The starting design is a nanobody that sits against the strands and neighbouring loops of pyruvate phosphate dikinase (PpdK), from environmental samples. The target sequence may be just one domain of the enzyme. All structures and outcomes here are computed predictions, not experimental results.

Target: MVFGNMGNDSATGVVFTRNGQNGIKEIEGEYLLNAQGEDVVAGVRTGKEILMLRKDMSKSYNELSNACKKLERHFREPQDIEFTIEQGKFYLLQTRTAKMSAAALIKTSVDMVKEN

Starting nanobody: QVQLVESGGGLVQAGGSLRLSCAASGYNFRTLFDGWYRQAPGKERELVAGITTGLGLTYYADSVKGRFTISRDNAKNTVYLQMNSLKPEDTAVYYCAAIILRGRLLQYWGQGTQVTVSS

Numbering runs sequentially along each chain, not by an antibody scheme. The binder's CDR1 meets target T12, N34 and E82, while CDR2 rests on T84, Y91 and L93. CDR3 covers target E30 to L32 and follows the loop from V44 to G47, with backbone hydrogen bonds to both stretches. Each round mutates the template, meaning the best design so far.

## Round 1: L32N

With L32N in CDR1, the binder is predicted to underperform the template. The leucine rests against target T12, whereas the asparagine variant cannot be placed reliably. Losing a nonpolar contact may be the cause, but there is no dependable structure to confirm it.

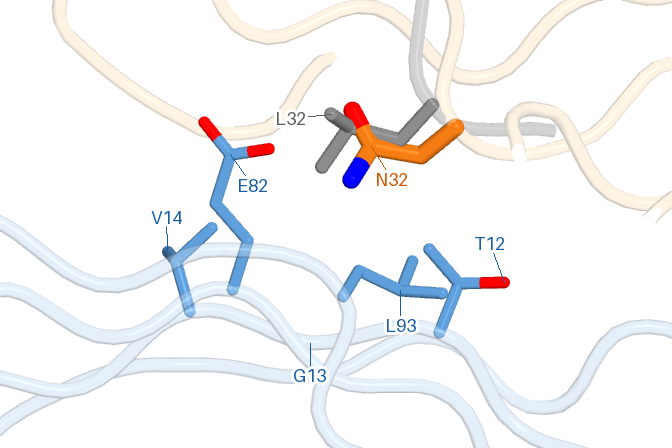
Binder L32N near target T12, V14 and E82, with the old side chain gray, the new one orange and target residues blue. Throughout, dashed lines are the polar contacts of just the one model drawn; the discussion ignores those that don't recur across predictions.

## Round 2: Y59F

The Y59F variant should, by prediction, bind more tightly than the template. This CDR2 tyrosine only grazes target E86, while phenylalanine packs against it. Removing the hydroxyl may let the ring settle closer to the glutamate's carbon chain. Y59F enters the template.

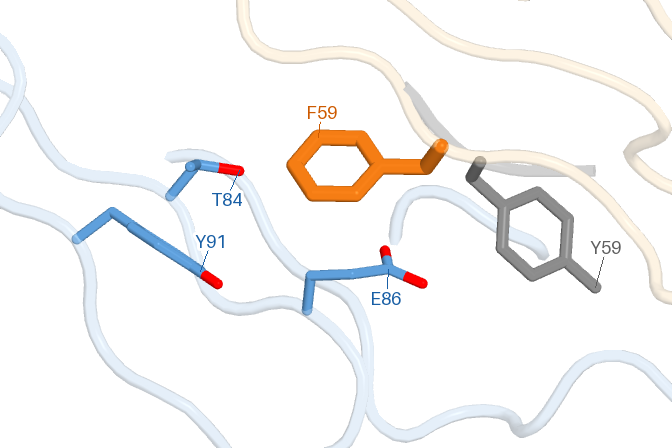
Binder Y59F with target T84, E86 and Y91.

## Round 3: R104N

Assessed for binding to the target, R104N is computed to be weaker than the template. In CDR3, the arginine forms a salt bridge with target E30, lies against T46 and hydrogen-bonds to the G47 backbone. Asparagine, shorter and neutral, keeps only a marginal contact with E30, which likely explains the decline.

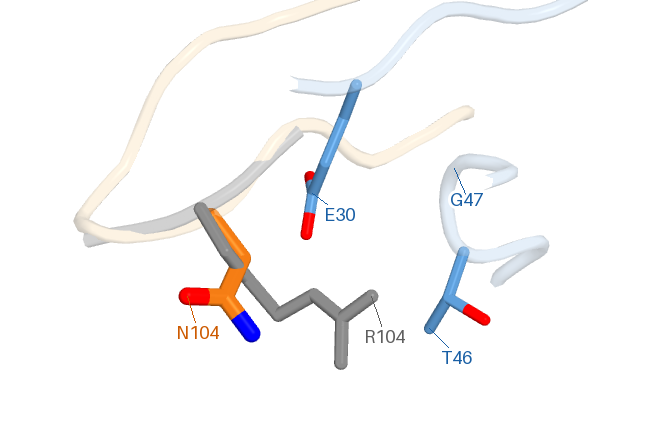
Binder R104N with target E30, T46 and G47.

## Round 4: F33R

The F33R variant probably binds better, as modelled. Arginine preserves this CDR1 position's packing against target T12 and N34 and adds a salt bridge to E86. Its carbon chain seems to stand in for the ring while its charged tip reaches the acid. The template now carries F33R and Y59F.

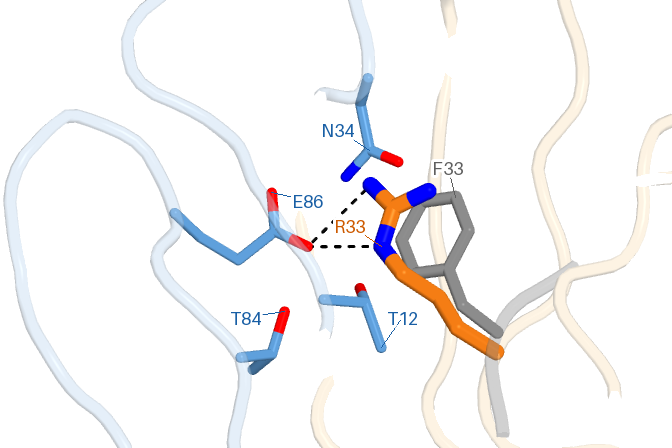
Binder F33R with target T12, N34 and E86.

## Round 5: R33N

For R33N, we'd expect weaker binding than the template's. Asparagine makes a hydrogen bond to target T12, but gives up the packing against T12 and N34 and the bridge to E86. The new bond apparently cannot repay those losses, so R33 stays.

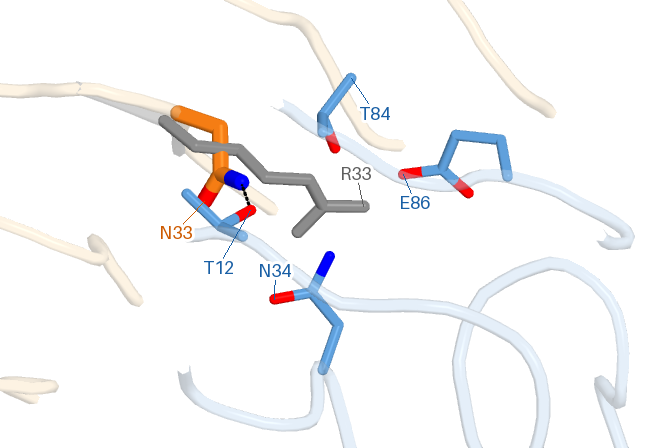
Binder R33N with target T12, N34 and E86.

## Round 6: R104V

With R104V in place, the modelled binder falls short of the template. Valine merely brushes target E30, and the salt bridge and the contacts with T46 and G47 disappear. A nonpolar replacement thus fails as the polar one does, suggesting that this site rewards reach and positive charge.

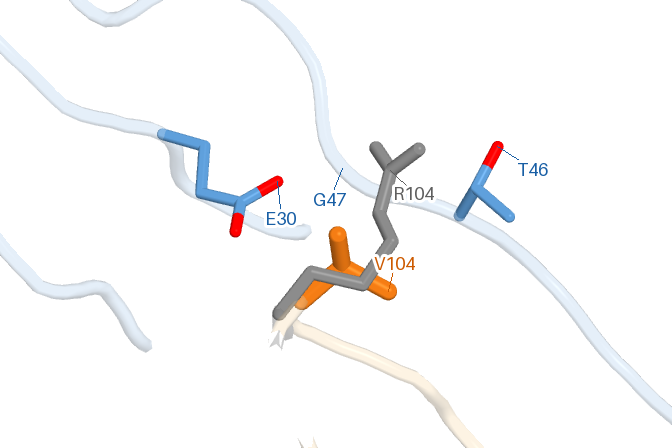
Binder R104V with target E30, T46 and G47.

## Round 7: L105A

The L105A variant is expected to bind far less tightly than the template. This CDR3 leucine nestles against target E30, Y31 and L32. Alanine retains the backbone hydrogen bonds to E30 and G47 but loses that packing, which points to the side chain itself as a major contributor.

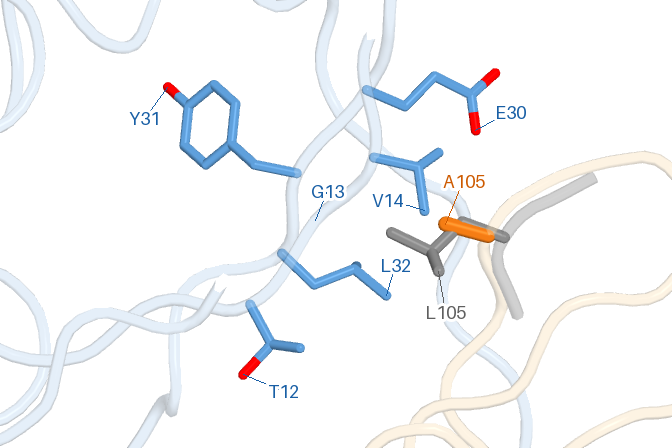
Binder L105A with target E30, Y31 and L32.

## Round 8: L57N

Binding to the target is computed to be weaker for L57N than for the template. The CDR2 leucine leans on target Y91, which asparagine scarcely reaches. Although framework W109 picks up a contact with target A35, the tyrosine ring seems better served by a nonpolar partner.

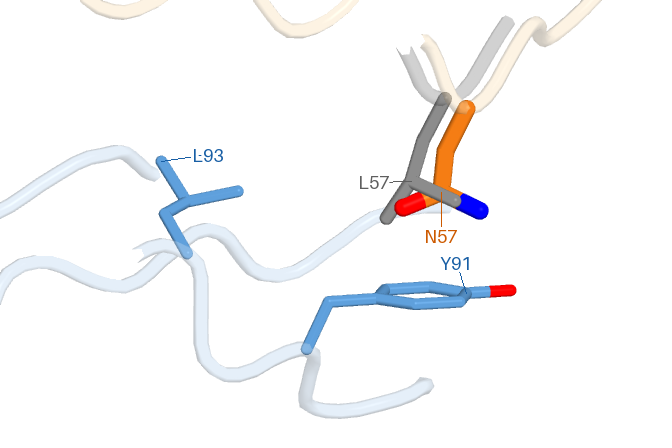
Binder L57N with target Y91 and L93.

## Round 9: L106A

The L106A variant probably binds worse, according to the prediction. In CDR3, leucine spans target V44 and T46, while alanine reaches only T46. Binder R104 also loses its packing against T46, though framework Y37 gains a hydrogen bond to target N34. The leucine may both cover the loop and support the nearby arginine.

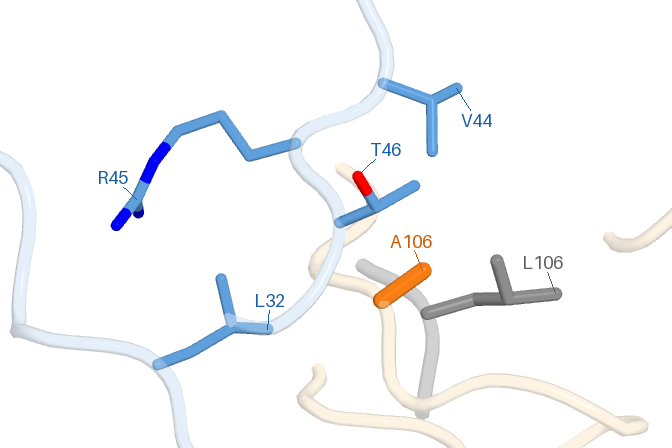
Binder L106A with target V44, R45 and T46.

## Round 10: R33S

For R33S, we'd expect binding to be much weaker than the template's. Serine makes only glancing contact with target T12, and neither the N34 packing nor the E86 salt bridge survives. It appears too short to cover the surface that arginine crosses.

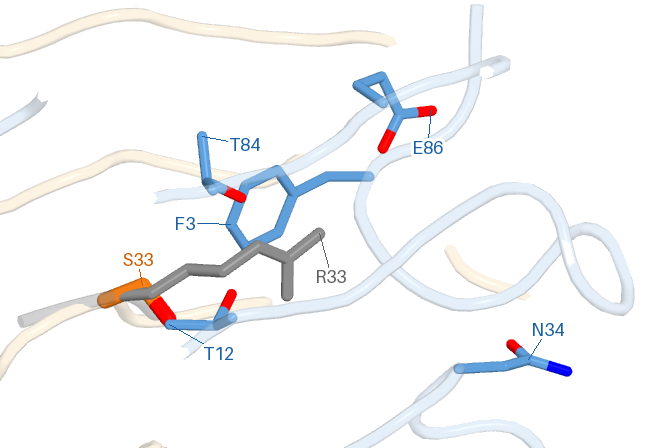
Binder R33S with target T12, N34 and E86.

## Round 11: R33G

With R33G in place, the binder is predicted to fall far below the template. Glycine replaces the arginine's packing and salt bridge with no lasting contact, and binder L101 loses its hold on target V14. Glycine may also loosen CDR1, but serine's large drop suggests that the missing bulk and charge are explanation enough.

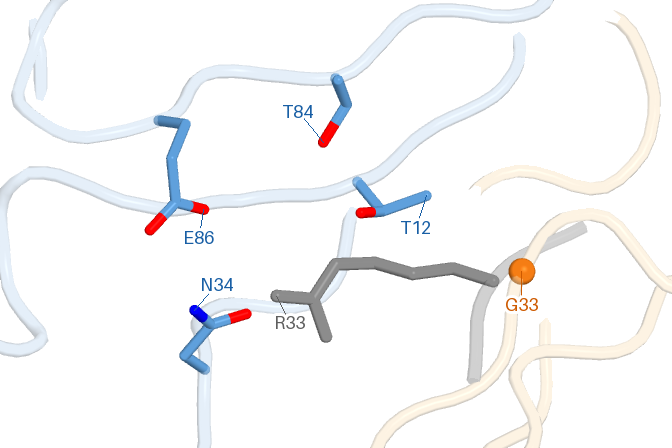
Binder R33G with target T12, N34 and E86.

## Round 12: R30L

The R30L variant should bind less tightly than the template, as modelled. This CDR1 arginine pairs with target E82 while sitting near the like-charged R96. Leucine removes that possible repulsion but finds no stable partner, so the salt bridge seems worth the cost of a positive neighbour.

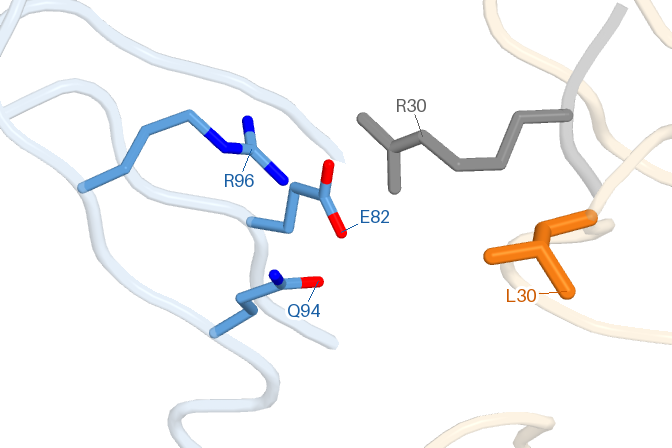
Binder R30L with target E82, Q94 and R96.

## Round 13: L106P

For L106P, computed binding to the target comes out weaker than the template's. Proline trades leucine's packing against target V44 and T46 for faint contacts with L32, V44 and R45. Next door, binder L105 loses its packing against target L32 and its backbone bond to G47, perhaps because proline's constrained ring reshapes CDR3. New contacts, from binder L105 to target G13 and from binder R30 to target Q94, apparently do not compensate.

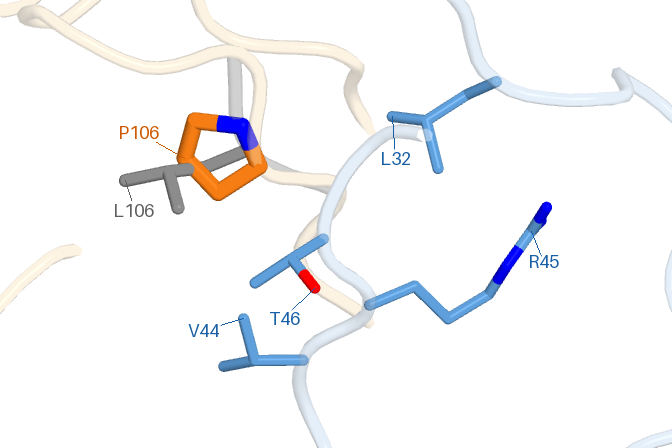
Binder L106P with target L32, V44, R45 and T46.

## Round 14: L105F

The L105F variant probably binds far worse, by prediction. Leucine fits against target E30, Y31 and L32, but the phenylalanine variant yields no trustworthy placement, so its contacts cannot explain the result. Taken with alanine, it suggests that the site needs a particular size and shape as well as nonpolar character.

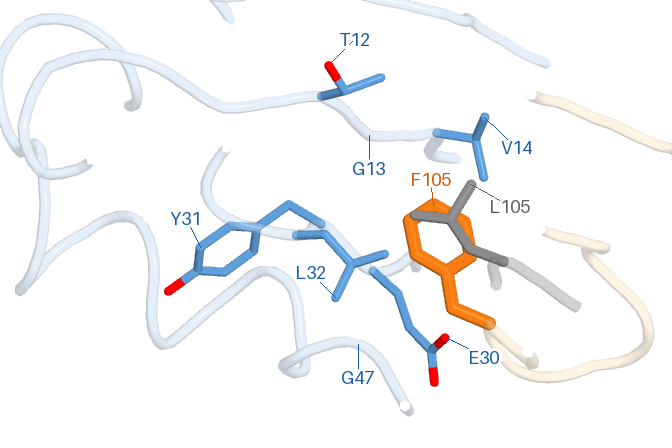
Binder L105F with target E30, Y31, L32 and G47.

## Round 15: G54A

For G54A, we'd expect stronger binding than the template's. The CDR2 glycine has no persistent target contact, while alanine packs against target L93. Its methyl group plausibly extends the nonpolar patch that binder L55 already forms there. G54A joins the template.

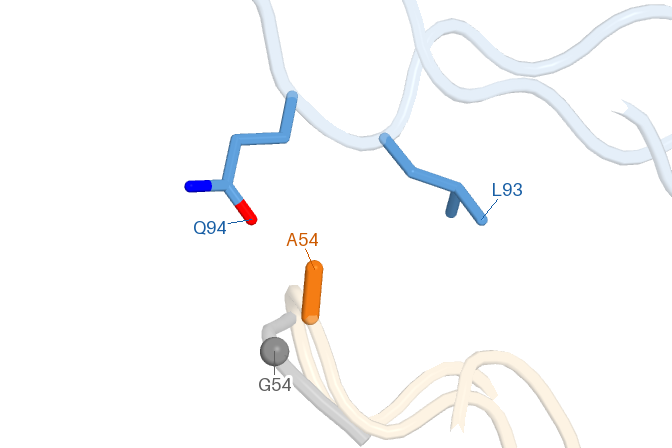
Binder G54A with target L93 and Q94.

## Round 16: I99V

With I99V in place, the binder is predicted to roughly match the template. This CDR3 isoleucine touches target T12 and L32, and valine keeps only T12, while framework Y37 gains a hydrogen bond to the target's N34 backbone. The changes may offset each other, or the lost contact may matter little. The template keeps I99.

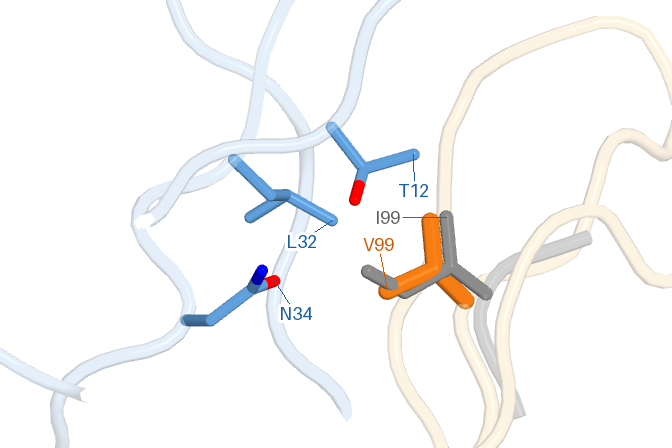
Binder I99V with target T12, L32 and N34.

## What the target favors

The best design overall carries F33R, G54A and Y59F. It is predicted to bind far better than the starting nanobody, with moderate confidence in the modelled interface.

Final nanobody: QVQLVESGGGLVQAGGSLRLSCAASGYNFRTLRDGWYRQAPGKERELVAGITTALGLTFYADSVKGRFTISRDNAKNTVYLQMNSLKPEDTAVYYCAAIILRGRLLQYWGQGTQVTVSS

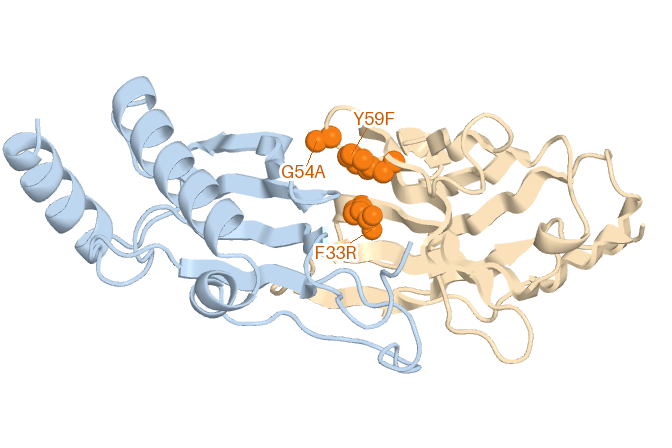
The whole final complex, with the target pale blue, the binder pale orange and the side chains changed by F33R, G54A and Y59F as orange spheres.

The predictions favor long, positive side chains facing the target's glutamates: binder R30 with E82, R33 with E86 and R104 with E30. Every neutral residue tried at these positions fares worse than arginine, especially serine and glycine at 33.

They also favor closely fitted nonpolar packing. In CDR3, that means leucine at 105 against target E30 to L32, and leucine at 106 across V44 and T46, while position 99 accepts either isoleucine or valine. In CDR2, it means alanine at 54 against target L93, leucine at 57 against Y91, and phenylalanine at 59 against E86 and Y91. The changes they advise against are asparagine in place of binder L32 or L57, alanine or proline at 106 and, most strongly among these packing sites, alanine or phenylalanine at 105.